Edits to an antibody Fv directed at a Rubritalea helix-hairpin-helix protein

The starting design is an antibody Fv that sits across a loop and neighboring helices of the helix-hairpin-helix DNA-binding motif class 1 domain-containing protein from Rubritalea. All structures and outcomes are computational predictions, untested by experiment.

Target sequence: MALDSNKVITESISINTSSRDELMQLPGIGETTANAIIEGRPFKLVTDITKVRGIGPKTLEKLKPYITL

Starting design: VH: QVQLVQSGAEVKKPGASVKVSCKASGYIDDSYSMHWVRQAPGQGLEWIGEFVPFFGGTNYNEKFKSKATMTVDTSTNTAYMELSSLRSEDTAVYYCASLPYDETVDVGDYWGQGTLVTVSS VL: DIQMTQSPSSLSASVGDRVTITCSASSSVRRLYWYQQKPGKAPKLLIYDASTLESGVPSRFSGSGSGTDYTFTISSLQPEDIATYYCQQDNSVPLTFGQGTKVEIK

Predicted starting complex, target first:
């Protein structure tokens, strides 16, 4: 049971519009990867994030619950 | 366990072409990409390019874009690299390698044994 | 292109010596690898993500660093460590190697 209503559990992070700092909240996403995501914008599909180096099928599965276009 | 087996050594004249093969003998998951790397005699390693199976595309080092053409035959699990308009400075050992693409990597690297391509008049 | 500069280009050390190789990137990287290449052989991955030892790699090998400055260390050089060592970045295309450091026993 979640006991802390002030705790934001998960907000969707837009791979097309979220800031670098917001992108860095994603699991395994540091500054250089966040910059690479921004440089690869716009993405037409959520799965197109895998064109960013280091984001393959395993990392995509980790990110999917937290990301949107 | 994966092995990459490359085709044998080649001797070519300037202006010719060569096609090097790299056959994988096991499963490599989509977290890996297939790379080509060359090493001229006594020199360091130089990245030529990669094929990324997950999205079916290639990335080339711009230096080699007009020299090398990489292809993959999924039915035979074989990667190919064709080098065109060979010159003496293309003399090198050419390696294929299956290397991590996904930062969530659980396994090591796989390298072919290398293919010596000698270009001489 | 991210240039990778290794130092030194070569070194000669005694068995048991601590050996340190540096790798400097022209811009910040995160995906940094260290390879060992023995004469006539394909390269072999020793360290990935700057500091994580590949399975089966002896603990005398280590890596550290972040951003643009990385260090590879052999804590006690052994005769079988004669090789050329390369750093490599995998952050952006084209992937680039350092020029290599040839390690010899004197």
């Amino acid at each position: 049971m979640a006991l802390d209503s002030n705790k934001v559990i998960t907000e969707s992070i837009s791979i097309n519009t979220s800031s670098r700092d917001e992108l860095m909240q994603l699991p395994g996403i540091g500054e250089t990867t966040a910059n690479a995501i921004i440089e690869g914008r716009p993405f037409k599909l959520v799965t197109d994030i895998t064109k960013v180096r280091g984001i393959g099928p395993k990392t995509l599965e980790k990110l999917k619950p937290y990301i949107t276009l | 366990q994966v092995q990459l087996v490359q085709s044998g050594a080649e001797v070519k004249k300037p202006g010719a072409s060569v096609k090097v093969s790299c056959k994988a003998s096991g499963y490599i998951d989509d977290s890996y990409s297939m790379h080509w790397v060359r090493q001229a005699p006594g020199q360091g390693l130089e990245w030529i390019g990669e094929f990324v199976p997950f999205f079916g595309g290639t990335n080339y080092n711009e230096k080699f874009k007009s020299k090398a053409t990489m292809t993959v035959d999924t039915s035979t699990n074989t990667a190919y690299m064709e080098l065109s308009s060979l010159r003496s400075e293309d003399t090198a050992v050419y390696y294929c390698a299956s290397l991590p693409y996904d930062e969530t990597v659980d396994v090591g690297d796989y390298w072919g044994q290398g293919t010596l391509v000698t270009v001489s008049s | 292109d991210i240039q990778m500069t290794q130092s030194p280009s070569s070194l000669s050390a005694s068995v048991g010596d601590r050996v340190t190789i540096t790798c400097s990137a022209s811009s910040s990287v995160r995906r940094l690898y260290w390879y060992q290449q023995k004469p006539g052989k394909a390269p072999k991955l020793l360290i990935y993500d700057a500091s994580t030892l590949e399975s089966g790699v002896p603990s005398r090998f280590s890596g550290s660093g972040s951003g643009t400055d990385y260090t590879f260390t052999i804590s006690s050089l052994q005769p079988e460590d004669i090789a050329t060592y390369y750093c490599q970045q995998d952050n952006s295309v084209p992937l680039t190697f350092g020029q290599g450091t040839k390690v010899e026993i004197k």

Numbering is sequential along each chain. Heavy-chain Y101 to T104, in CDR-H3, lie along the target's V52 to G56 loop and the helix that follows. Heavy-chain E50 and light-chain D90 form salt bridges with target R53, and heavy-chain D29 forms one with target K58. Each variant is made from, and compared with, the best design so far.

The first variant, heavy-chain E103D, shortens a residue that rests on target G54 and shares a backbone hydrogen bond with it. The modelled interface improves, and the edit is kept. Both contacts persist, while light-chain L95 eases away from target R53, so the contacts do not explain the gain.

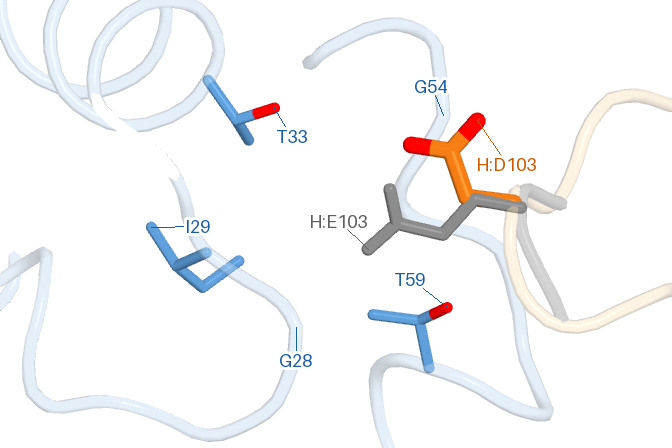
Heavy-chain E103D near target T33, G54 and T59, with the old side chain gray, the new one orange and target residues blue. Dashes in these pictures mark polar contacts in a single prediction; the discussion ignores those that don't recur across predictions.

Heavy-chain F54Q replaces a CDR-H2 ring lying against target T50 and P57. The variant ranks far lower and is dropped. It cannot be placed reliably on the target, which suggests that a polar amide is a poor partner for the threonine methyl group and proline ring.

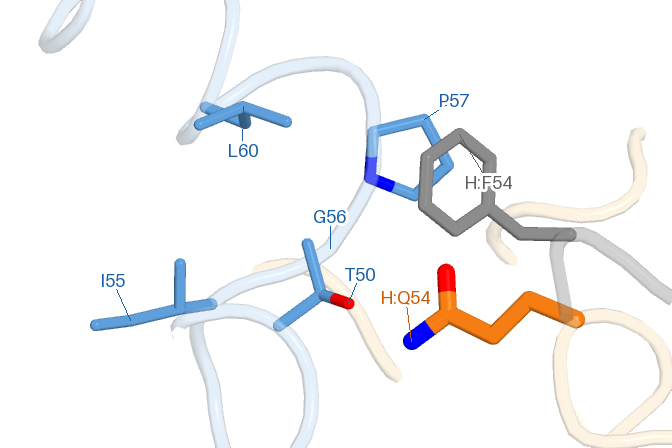
Heavy-chain F54Q beside target T50 and P57.

Light-chain S92G removes a CDR-L3 side chain that only grazes target R53. The ranking is essentially unchanged, and serine stays. Glycine is equally peripheral, and despite some rearrangement around R53, the serine hydroxyl appears to contribute little.

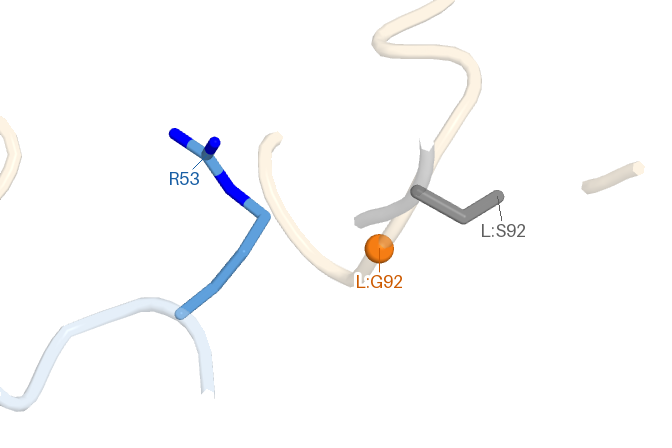
Light-chain S92G beside target R53.

Light-chain L95Y enlarges another CDR-L3 residue in marginal contact with target R53. It is predicted to destabilize the complex greatly and is discarded. Tyrosine lies against R53 and hydrogen bonds to it, but the Fv shifts and heavy-chain Y101 loses contact with target I55. The ring probably needs more room than the original arrangement offers.

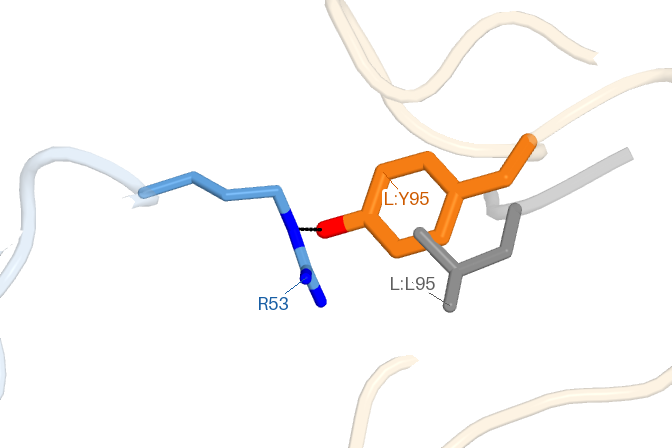
Light-chain L95Y with target R53.

The next variant combines heavy-chain Y101F/D102E with light-chain N91D. Y101 hydrogen bonds to the target backbone at T50 and G54 and covers R53, I55 and G56. D102 hydrogen bonds to the backbone of target G56, K58 and T59 and to the T59 side chain, while N91 skims target R53. The variant is predicted to bind far worse and is set aside. No dependable binding mode emerges. The missing hydroxyl or the longer acid could disrupt the backbone bonds, but the three edits cannot be separated.

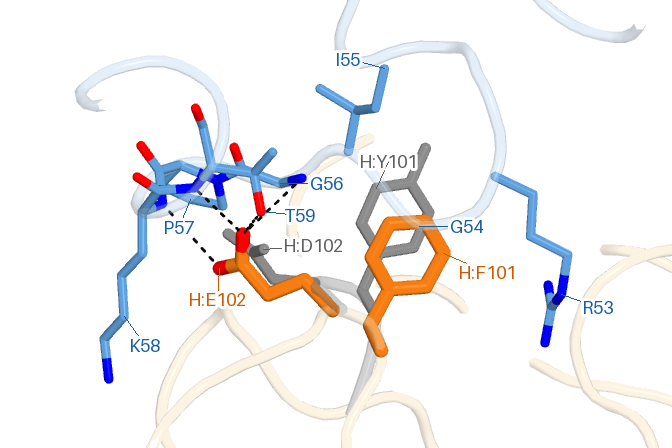
Heavy-chain Y101F/D102E along target R53 to T59.

Heavy-chain D102N turns the aspartate that bonds to target G56, K58 and T59 into a neutral amide of similar size. It is far inferior by the score, so aspartate remains. The Fv's placement becomes uncertain. The carboxylate probably caps the helix beginning at target P57, where exposed backbone NH groups favor a negatively charged acceptor.

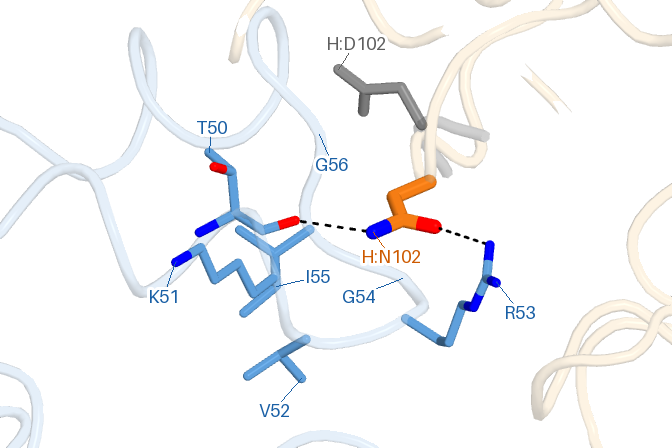
Heavy-chain D102N with target T50 to G56.

Heavy-chain F55N exchanges a CDR-H2 ring resting on target K51 for a small polar group. This edit is predicted to stabilize the complex and is carried forward. Asparagine hydrogen bonds to target T50, and light-chain L95 settles back against target R53. A polar bond seems to serve this spot better than a ring against lysine.

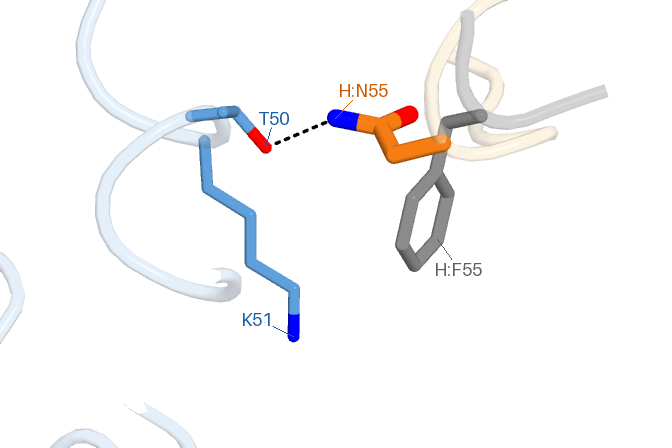
Heavy-chain F55N beside target T50 and K51.

Heavy-chain G57Q and light-chain S92R put long side chains in place of a glycine with no lasting target contact and the serine at the edge of target R53. The variant ranks higher, and both edits are kept. Q57 reaches target K51, and R92 forms a salt bridge with target E39. Either extension of the interface could account for the gain.

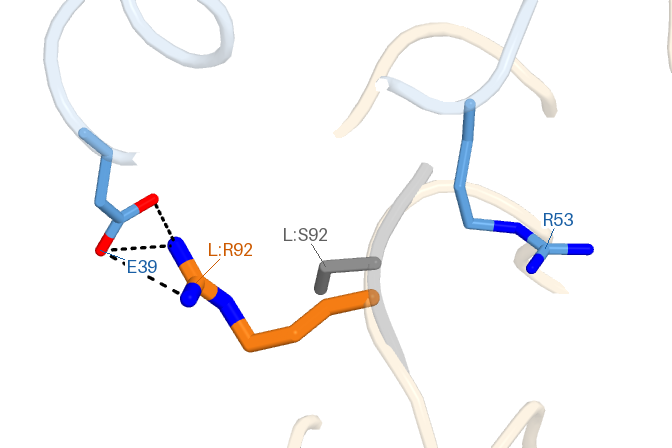
Light-chain S92R with target E39 and R53.

Heavy-chain F54L/Y101K/D102I alters the ring on target T50 and P57, the tyrosine along the target loop and the aspartate at the start of the helix. The modelled interface deteriorates sharply, and none of the edits is retained. The Fv finds no reliable position. Plausibly, isoleucine cannot cap the helix and lysine is unwelcome near target K51 and R53, though each edit's share is unknown.

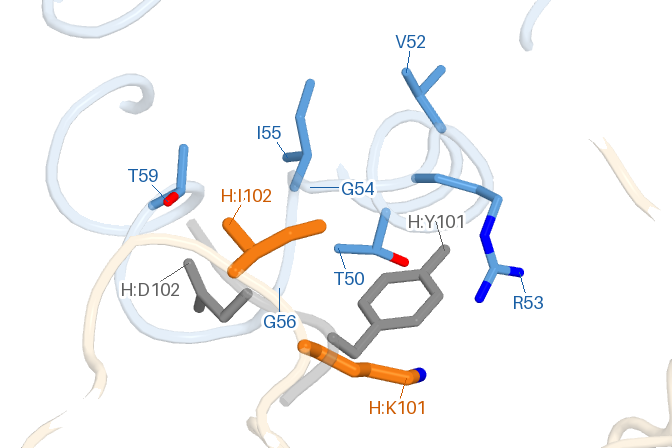
Heavy-chain Y101K/D102I, laid onto the earlier design's pose, near target T50, R53, G56 and T59.

Heavy-chain N55S/T104N changes the asparagine bonded to the target T50 backbone and a threonine that touches target K58 and K62 and hydrogen bonds to T59. Predicted binding is about the same, and the pair is not adopted. S55 makes only slight contact with T50, whereas N104 hydrogen bonds to both T59 and K62. A loss and a gain may cancel, or both may be minor.

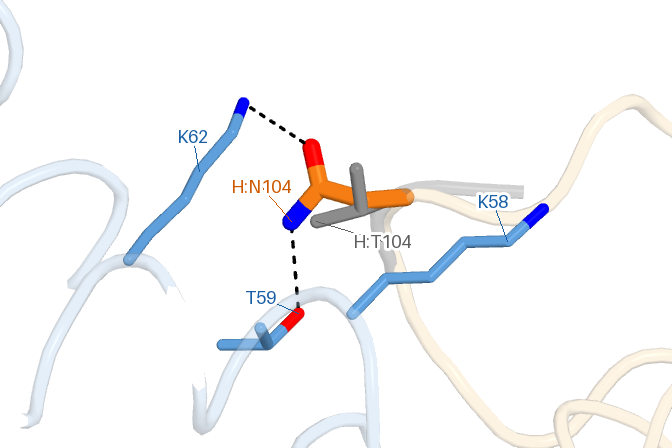
Heavy-chain T104N beside target K58, T59 and K62.

Heavy-chain F54L/D102S comes with light-chain D90L. F54 covers target T50 and P57, D102 bonds to the start of the target helix, and D90 pairs with target R53. The combination ranks far lower and is rejected. Its binding geometry is unresolved. Removing two acids from a basic site is a likely cause, although no edit is isolated here.

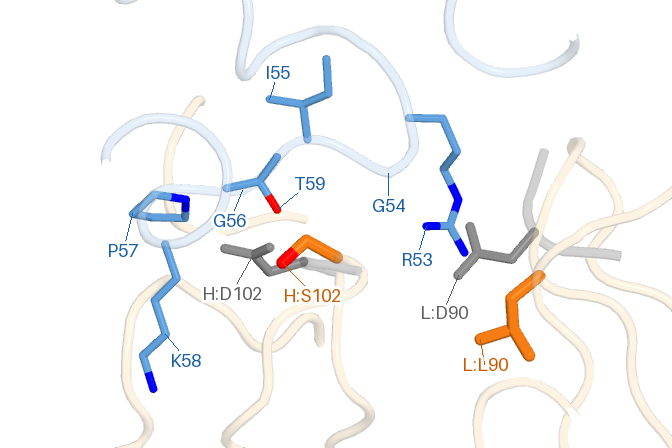
Heavy-chain D102S and light-chain D90L along target R53 to T59.

Heavy-chain D30L replaces a CDR-H1 aspartate that just brushes target P57. The variant is predicted to bind much worse and is dropped. Leucine makes no persistent target contact, yet the Fv moves, and heavy-chain N55 and Y101 lose hydrogen bonds to the target backbone at T50, K51 and G54. The aspartate may act indirectly, by shaping its loop or complementing the target's positive charge.

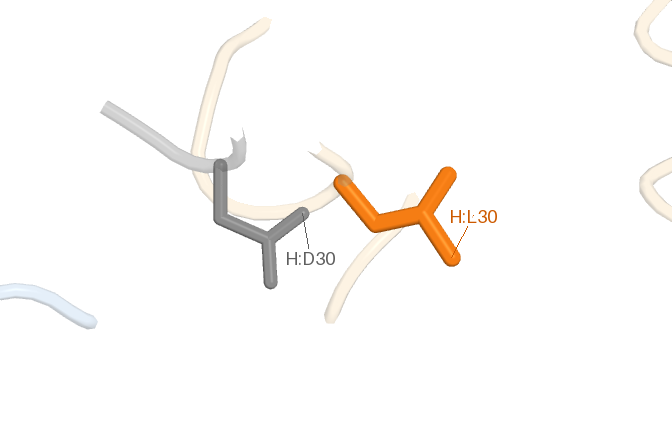
Heavy-chain D30L, with the old binder laid onto the new pose and no target residue close enough to draw.

Light-chain R92K keeps the positive charge of the residue paired with target E39. The modelled interface holds roughly level, and arginine stays. Lysine hardly reaches target E39 or R53, which suggests that the salt bridge is dispensable.

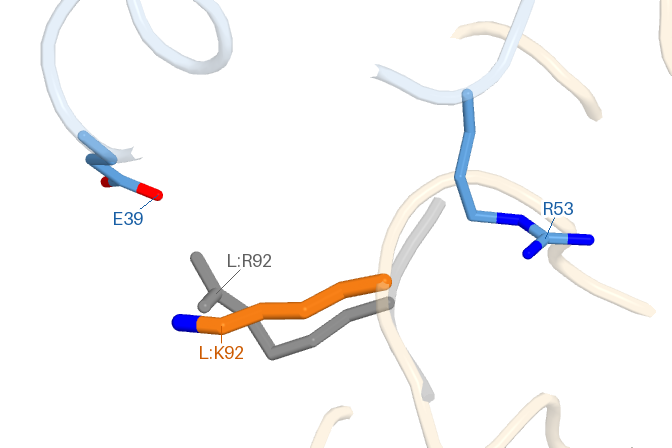
Light-chain R92K with target E39 and R53.

Heavy-chain F54V/V107P is combined with light-chain L32F. F54 lies on target T50 and P57, while V107 and L32 have no consistent target contact. The variant is superior by the score, and all three edits are carried forward. Valine keeps both nonpolar contacts, P107 and F32 stay off the target, and heavy-chain D102 loses its bond to the target G56 backbone. The contacts do not explain the gain, which might come from a closer fit or better-supported loops.

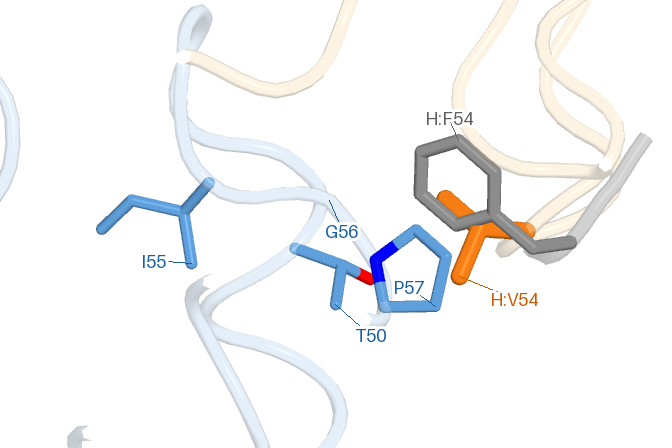
Heavy-chain F54V beside target T50 and P57.

Heavy-chain D29Y/E50Y/D102F puts aromatic rings in place of the acids that engage target K58, R53 and the start of the helix, respectively. These edits are predicted to destabilize the complex severely and are discarded. No trustworthy arrangement is found, probably because two salt bridges and the helix cap disappear together.

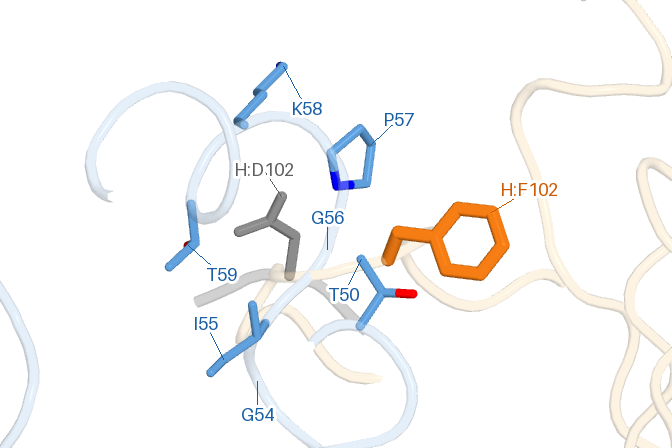
Heavy-chain D102F, laid onto the earlier design's pose, near target G54 to T59.

Heavy-chain S31F/D103L changes a serine at the fringe of target P57 and K58 and the aspartate against target G54. The variant ranks far lower and is not kept. F31 now lies against P57 and K58, and L103 preserves the G54 contacts, but heavy-chain Y101 loses its backbone bond to G54 and light-chain R31 leaves target R53. Added bulk or lost negative charge may be responsible.

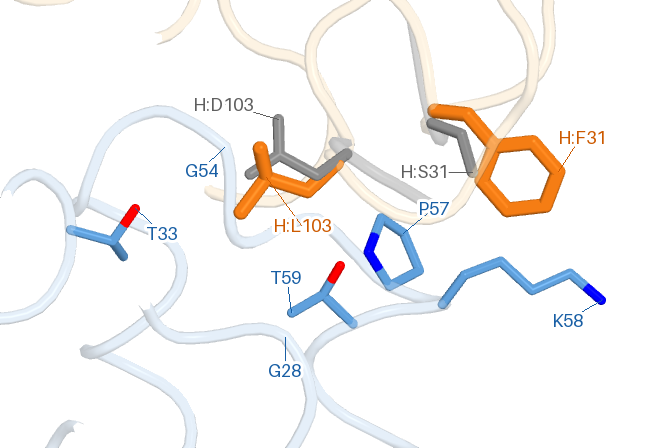
Heavy-chain S31F/D103L near target G54, P57 and K58.

The overall best design carries heavy-chain F54V/F55N/G57Q/E103D/V107P and light-chain L32F/S92R. It is predicted to bind far better than the starting design, and its interface is modelled with confidence.

Final design: VH: QVQLVQSGAEVKKPGASVKVSCKASGYIDDSYSMHWVRQAPGQGLEWIGEFVPVNGQTNYNEKFKSKATMTVDTSTNTAYMELSSLRSEDTAVYYCASLPYDDTVDPGDYWGQGTLVTVSS VL: DIQMTQSPSSLSASVGDRVTITCSASSSVRRFYWYQQKPGKAPKLLIYDASTLESGVPSRFSGSGSGTDYTFTISSLQPEDIATYYCQQDNRVPLTFGQGTKVEIK

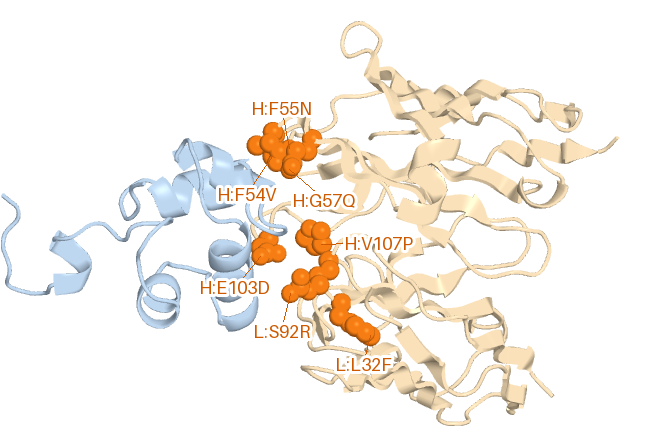
The final complex, with the target pale blue, the binder pale orange and side chains that differ from the start as orange spheres.

The predictions favor a binder that meets this target's exposed backbone with hydrogen bonds and its basic side chains with acids. At the center are heavy-chain Y101, along target T50 to G56, and D102, at the start of the helix, where even asparagine ranks far lower. Heavy-chain D103 and T104 continue this contact, heavy-chain D29 pairs with target K58, and heavy-chain E50 and light-chain D90 pair with target R53. The case for Y101 and those three salt bridges rests largely on their contacts, since they change only alongside D102.

Beside target T50 and P57, the predictions favor a nonpolar residue such as valine or phenylalanine at heavy-chain 54 and a small polar one at 55. Light-chain 92 is permissive. They disfavor glutamine at heavy-chain 54, a bulky ring at light-chain 95 and hydrophobic replacements for the acids, even peripheral heavy-chain D30. New contacts appear to be a poor trade when they disturb the fit of CDR-H3 along the target loop.